The target is TtuC, an acyl carrier protein from Teredinibacter turnerae. Its site combines an extended stretch near the N-terminus with a helical segment and the loop and helix residues that follow it. The binder is a nanobody (VHH) of 125 residues. All structures here are predicted, and the binding verdicts are computed from them rather than measured.

Target sequence: MTTVETLEPTITAEDVQQWLAEYIADVLEISESAIDFDTPFHQFGLDSSAVVGLVADLSEWSGVAIGIKSIRKNNSIHALSQFIAAK

Starting nanobody: QVQLVESGGGSVQAGGSLRLSCVASGDTDSINTVGWFRQAPGKEREGVAALNRARDKTYYADSVKGRFTVSLDNAKNTVYLQMNSLKPEDTALYYCAAKVLIVDSGGEVTFENYWGQGTQVTVSA

This is the structural model for those sequences.
């Protein structure tokens, strides 16, 4: 592997879950404790525009390329965090 | 869309210091991670140091920890590698590299890697 990211540690599902909970709670202006990890993203009240912002910010932070199709397939914090950690 | 130009290489005796510079131009705001790689003759290219801008964290190969420091000057779009306590085994062609985030209009995401042409560092016993 000769990419710039070879020195970076692998992120865990727990890291991703925490990031997503903080992000969504901030966007919705609610407590992190109100974030259910199994609720589909669209049922939180995140519209398509917000989800585009989420995938860009998550990809930037995680270093894993996560697009709209990945969010649709892995449509909850739990599912998406497992998907990212397996990368 | 990103160009990287290294400078600062040269010859030094063991125990010496050098500072490498990498000037980035083009779409520099899209750079996610930037760092330094090196390749010695007959060896595979290896990562030396990296700076992740999104996490605001630096990472180092075990062989250089405590001796090398990577840093970024955002105003100059310049990445530095300060190399202290140099050893003959540090002799290599040093490359600056950047990982750039690309988001298309459909919300699909990719990362692209950009490389400089390298600057030679030679450490004599």

Numbering is sequential along each chain, with no antibody scheme applied. In the starting model, the nanobody's CDR2 meets the N-terminal stretch around target Glu8, while CDR3 lies along the target from Ser59 to Lys69. Each candidate is made from, and compared with, the parent sequence, meaning the best design so far.

Consider L101N, in CDR3. Relative to the parent sequence, predicted affinity is essentially unchanged. Binder Leu101 rests against target Glu60, and the similarly sized but polar asparagine does the same. Binder Val109 gains contact with target Ala56 and Glu60, while binder Ala54 leaves Glu60. The salt bridge from binder Arg55 to target Glu8 disappears, as does the backbone hydrogen bond from binder Gly107 to target Ile68. These changes may offset one another, and the mutation is not kept.

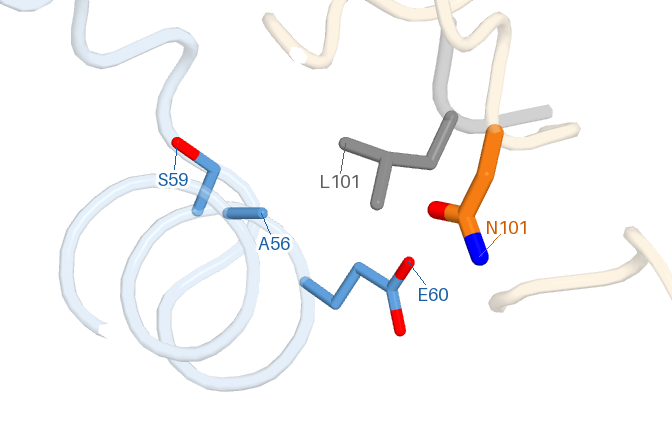
L101N beside target Ala56, Ser59 and Glu60, with the old side chain in gray, the new one in orange and target residues in blue. Dashes in these pictures mark polar contacts in a single prediction; some don't hold up in repeat predictions, and the text doesn't count them.

Here's my read on A98Y+E108D: probably a large loss in predicted affinity. Binder Ala98 only grazes target Val4, and the tyrosine finds no stable partner on the target. Binder Glu108 hydrogen bonds to the backbone of target Ile68 and Lys69, whereas aspartate, a methylene shorter, only brushes that segment. The neighboring Gly107 also loses its backbone bond. Shorter reach at 108 or excess bulk at 98 could be responsible, and this pair cannot separate them.

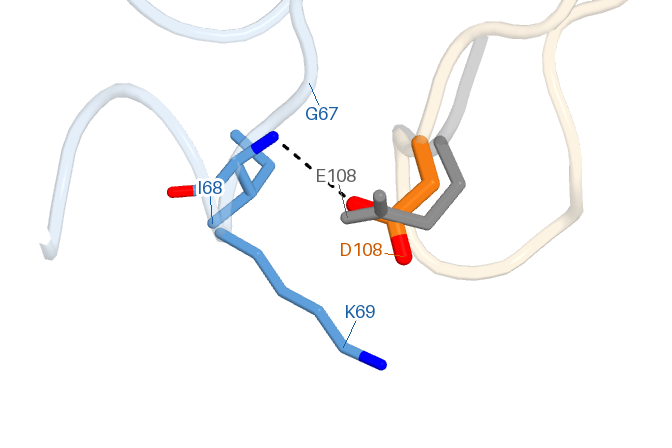
E108D with target Gly67, Ile68 and Lys69.

Benchmarked against the parent sequence, the Y59F variant ranks lower for predicted binding. This CDR2 ring lies against target Leu7, Glu8 and Pro9 with or without its hydroxyl, and binder Val103 even gains contact with target Ala56. The contacts do not explain the drop, although a more polar ring may suit a position beside a charged glutamate. Tyr59 stays.

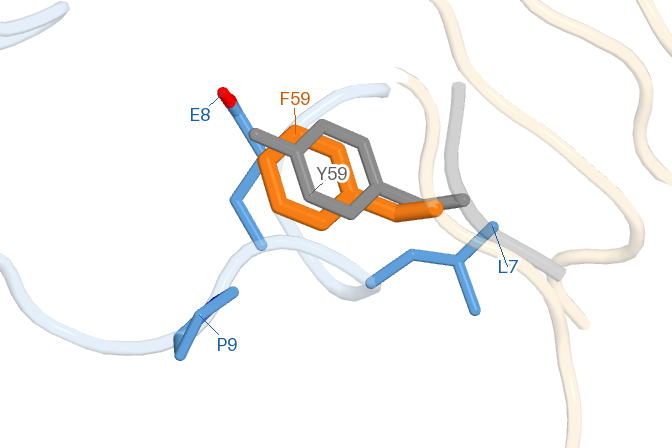
Y59F with target Leu7, Glu8 and Pro9.

Consider L101H+E108Q. Modelled affinity is lowered relative to the parent sequence. Histidine keeps the contact with target Glu60, but glutamine loses the hydrogen bonds to the backbone of target Ile68 and Lys69. Elsewhere, binder Ala54 shifts from target Glu60 to Trp61, which binder Arg55 also leans on, while binder Lys99 leaves target Val4 and Gly107 loses its backbone bond. Glutamine has glutamate's length without its charge, so charge may matter at 108, though the histidine could share the blame.

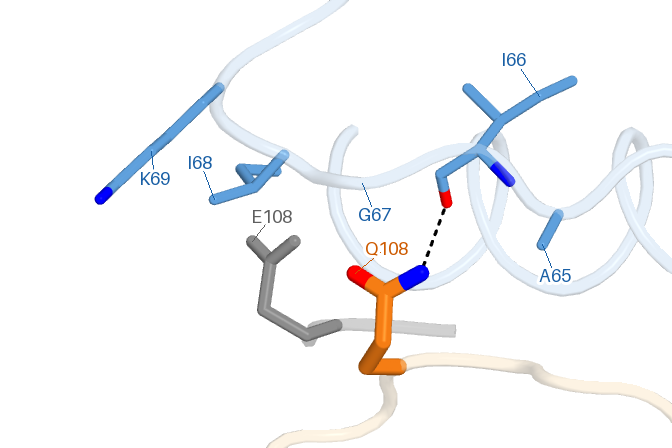
E108Q with the target segment from Ala65 to Lys69.

My read on L101Q is a probable loss in computed affinity. Where leucine simply touches target Glu60, glutamine contacts Ser59 as well and hydrogen bonds to the backbone of Ala56 and Glu60. Further along CDR3, however, binder Gly107 loses its bond to target Ile68, and binder Glu108 lets go of target Lys69. The new polar contacts may come at the price of seating the rest of the loop less well.

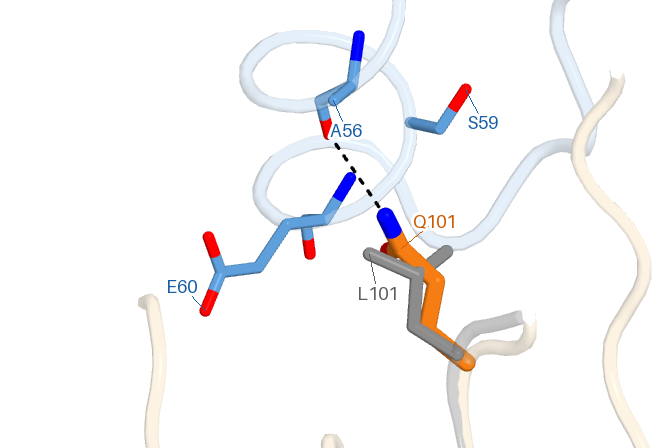
L101Q with target Ala56, Ser59 and Glu60.

Set against the parent sequence, L101S+V109A ranks lower for predicted binding. Serine replaces leucine's packing with a hydrogen bond to target Glu60. Binder Val109 sits against target Ser59, Ala65 and Ile66, which alanine scarcely reaches, and the links from binder Gly107 to target Ile68 and from binder Glu108 to target Lys69 are lost again. Trimming both side chains plausibly leaves CDR3 underpacked, but their separate costs are unresolved here.

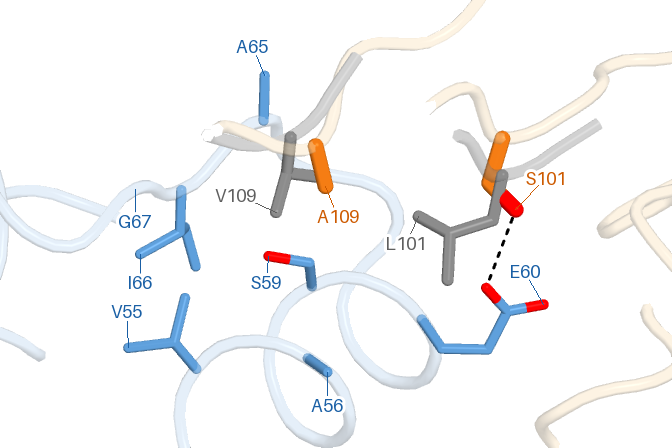
L101S+V109A with target residues including Ser59, Glu60, Ala65 and Ile66.

Consider A98I. Expected affinity is neither clearly raised nor lowered. Isoleucine, like alanine, only skims target Val4, although binder Leu101 picks up contact with target Ser59. Position 98 appears to accommodate this extra bulk without using it at the interface. The starting nanobody remains the parent sequence.

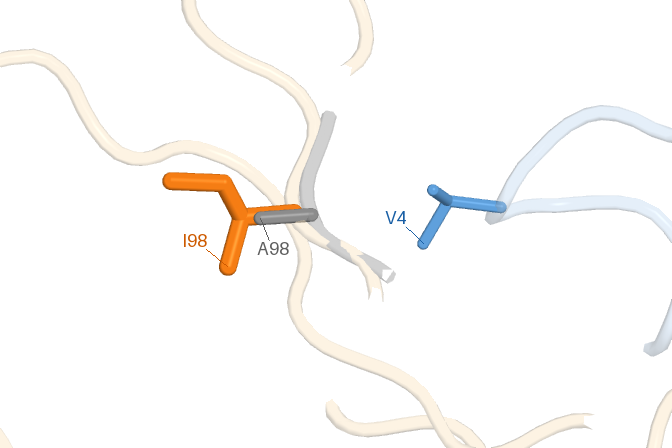
A98I with target Val4.

Here's my read on L101I: probably a gain in predicted affinity. Isoleucine retains the contact with target Glu60 and adds Ser59, with nothing lost elsewhere. It has leucine's size and nonpolar character but branches closer to the backbone, a shape that may fit this helix surface better without disturbing the loop. L101I is carried forward into the parent sequence.

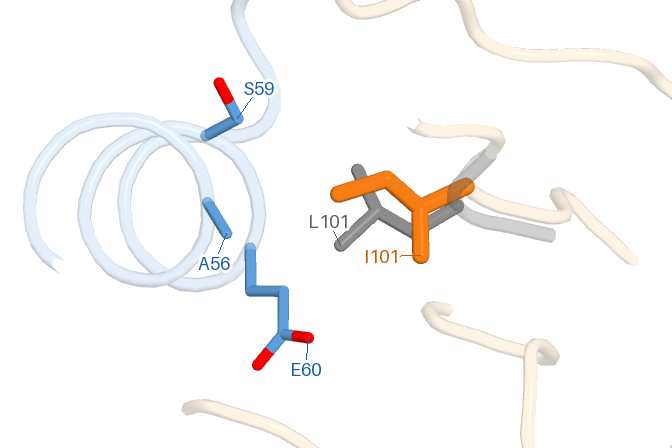
L101I with target Ala56, Ser59 and Glu60.

Benchmarked against the updated parent sequence, N113D ranks lower for modelled binding. Binder Asn113, late in CDR3, makes only glancing contact with target Thr3 and Val4. Aspartate settles against target Met1 instead, and the binder's framework Trp115 loses contact with target Thr2. The added charge may alter how the target's N-terminus lies against the nanobody. Asn113 is retained.

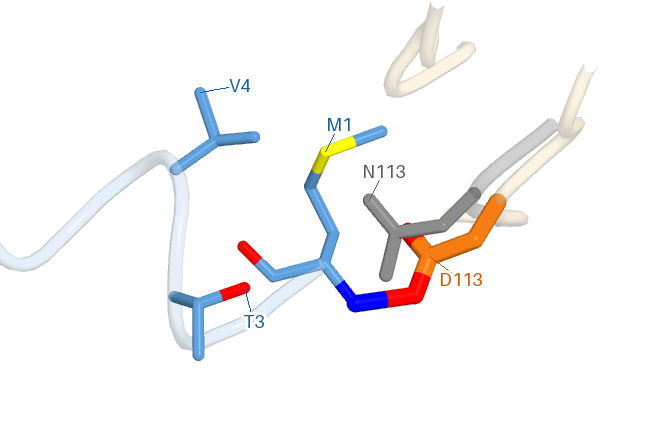
N113D with target Met1, Thr3 and Val4.

Consider G107A+N113D. Predicted affinity stays about level with the parent sequence. Alanine preserves the backbone hydrogen bond to target Ile68 and adds packing against that residue, while Asp113 only brushes target Met1 and Thr3. Binder Arg55 loses its salt bridge to target Glu8, and binder Lys99 leaves target Val4. Since N113D alone is unfavorable, a benefit from the new methyl group at 107 may be cancelling its cost. The pair is not adopted.

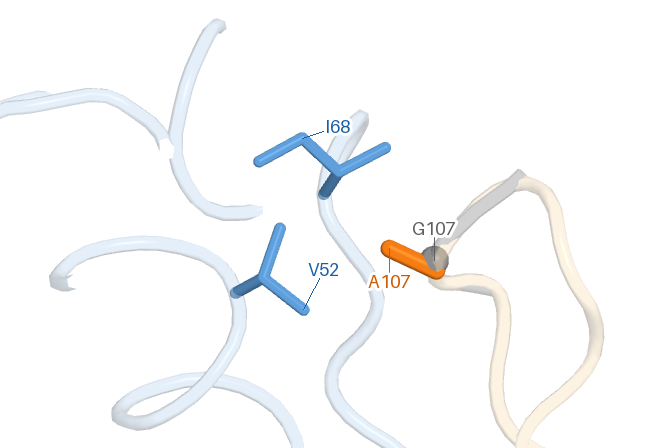
G107A with target Val52 and Ile68.

I read V103I+G107A as a probable gain in computed affinity. Binder Val103 hardly reaches target Ala56, whereas the longer isoleucine rests against it. Ala107 again adds packing against target Ile68 while keeping the backbone bond. Better nonpolar coverage seems to outweigh the loss of the salt bridge between binder Arg55 and target Glu8, though neither mutation can take the credit alone. Both join L101I in the parent sequence.

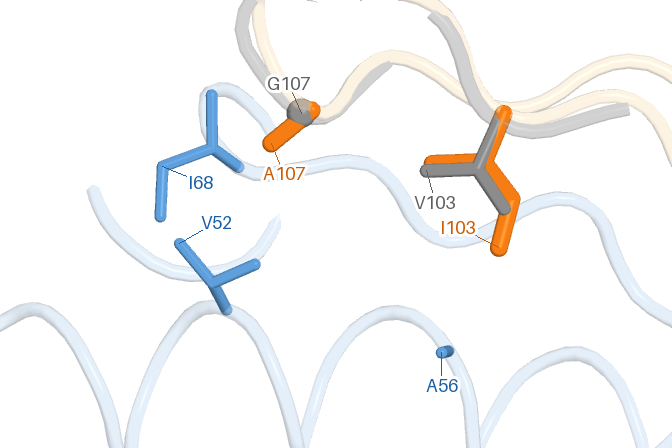
V103I+G107A with target Val52, Ala56 and Ile68.

Compared with this parent sequence, V109A ranks lower for predicted binding. Valine's packing against target Ser59, Ala65 and Ile66 shrinks to Ala65 alone. Alanine gains a backbone hydrogen bond to target Ile66, and binder Ala107 reaches target Val52, but these apparently fail to compensate. With the mutation now isolated, the likely lesson is that valine's branched side chain fills useful space.

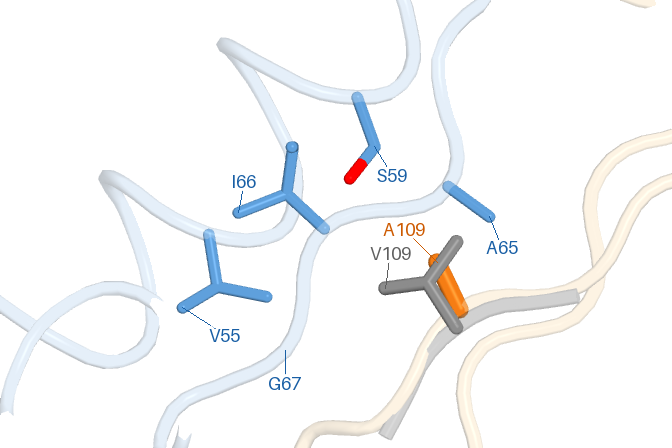
V109A with target Val55, Ser59, Ala65, Ile66 and Gly67.

Consider I103R. Modelled affinity is sharply lowered relative to the parent sequence. Arginine trades the contact with target Ala56 for a salt bridge to Glu60, and binder Arg55 regains its bridge to target Glu8. Meanwhile binder Ile101 loses target Ser59, and binder Ala107 loses both its packing and its backbone bond with target Ile68. I infer that the long, charged side chain unseats CDR3, at a cost that charge pairing cannot repay.

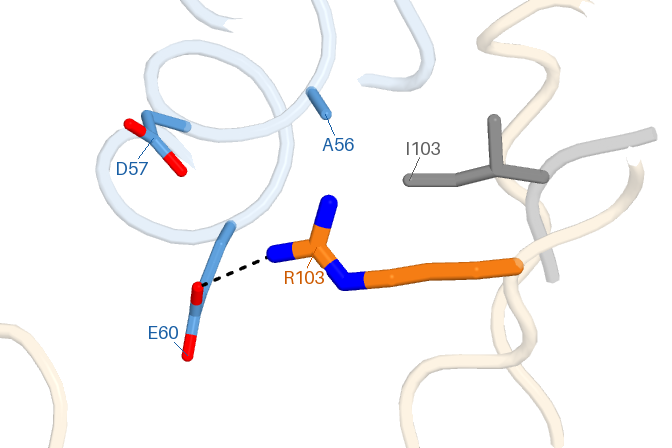
I103R with target Ala56, Asp57 and Glu60.

Here's my read on F111P: probably a severe loss in predicted affinity. In the parent sequence, binder Phe111 covers the target loop at Gly63, Val64 and Ala65. With proline, the complex cannot be modelled reliably, so there are no new contacts to interpret. Proline removes the broad aromatic surface and restricts the backbone, and either change could disrupt CDR3.

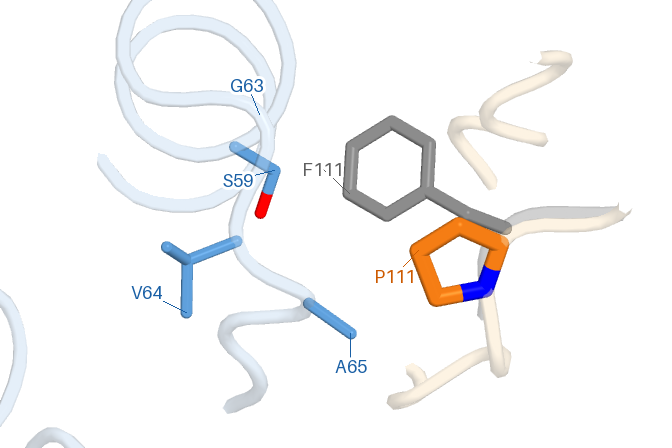
F111P with target Ser59, Gly63, Val64 and Ala65.

Benchmarked against the parent sequence, A107Y ranks higher for predicted binding. Tyrosine keeps alanine's backbone hydrogen bond and packing with target Ile68 and extends to target Val52. Its ring plausibly spans these hydrophobic side chains in a way that a methyl group cannot. A107Y is carried forward.

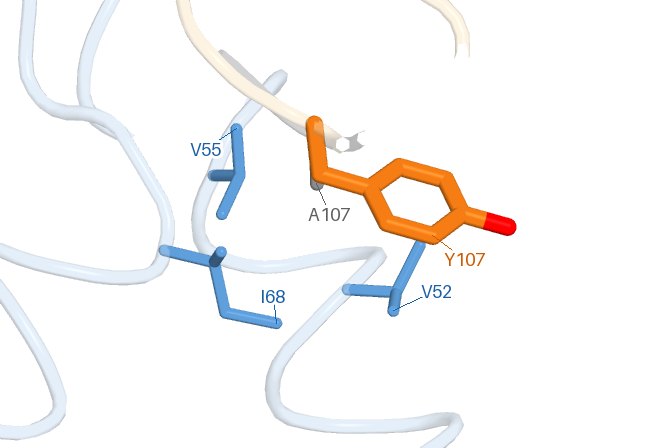
A107Y with target Val52, Val55 and Ile68.

Consider N32Y+V109L. Expected affinity falls far below that of the parent sequence. Before the change, binder Asn32 in CDR1 touches target Glu60 and hydrogen bonds to its backbone, while binder Val109 fits against target Ser59, Ala65 and Ile66. The candidate yields no trustworthy bound arrangement. Tyrosine might sacrifice the hydrogen bond, or leucine might crowd the space that valine fills, but the cause cannot be assigned. Neither mutation is kept.

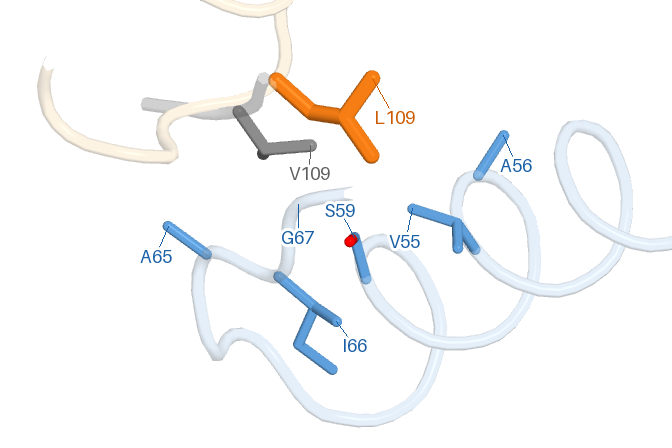
V109L with target Val55, Ala56, Ser59, Ala65, Ile66 and Gly67.

The best design overall is L101I+V103I+G107Y, with position 107 reached by way of alanine. Its predicted binding is far better than that of the starting nanobody, and its interface is modelled with confidence.

Final sequence: QVQLVESGGGSVQAGGSLRLSCVASGDTDSINTVGWFRQAPGKEREGVAALNRARDKTYYADSVKGRFTVSLDNAKNTVYLQMNSLKPEDTALYYCAAKVIIIDSGYEVTFENYWGQGTQVTVSA

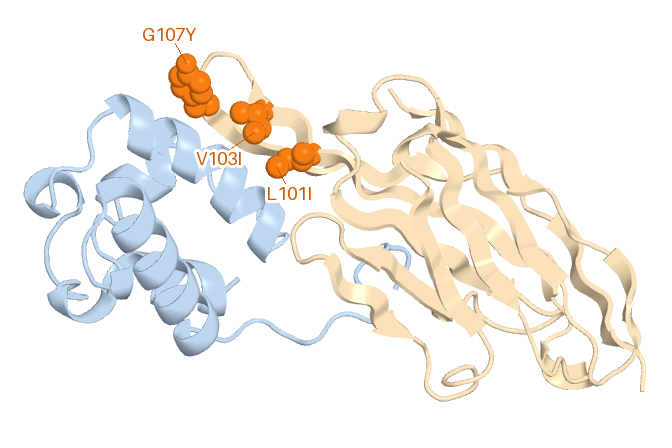
The whole final complex, with the target in pale blue, the binder in pale orange and the side chains that differ from the start as orange spheres.

For this target, the predictions favor a CDR3 that lays well-fitted nonpolar side chains along the helical surface. On the binder, that means isoleucine at 101 against target Ser59 and Glu60, and tyrosine at 107 across target Val52 and Ile68, with its backbone bond to Ile68 intact. Isoleucine at 103 against target Ala56 fits the same picture, although its gain appears only alongside G107A. Binder Val109 and Phe111 supply a compact branched group and an aromatic face for the target loop around Ala65.

Around that core, the models favor keeping binder Tyr59 with its hydroxyl and a neutral asparagine at 113. On the weaker evidence of paired mutations, they also favor Glu108 and Asn32, which hydrogen bond to the target backbone. Binder Thr33, Phe37, Asn52, Arg55 and Lys99 hold the target's N-terminal stretch, but alternatives there are untested. The predictions argue against shrinking Val109, placing proline at 111 or arginine at 103, and introducing A98Y+E108D or N32Y+V109L. More broadly, they disfavor a new hydrogen bond or salt bridge that comes at the expense of CDR3's close fit to the target.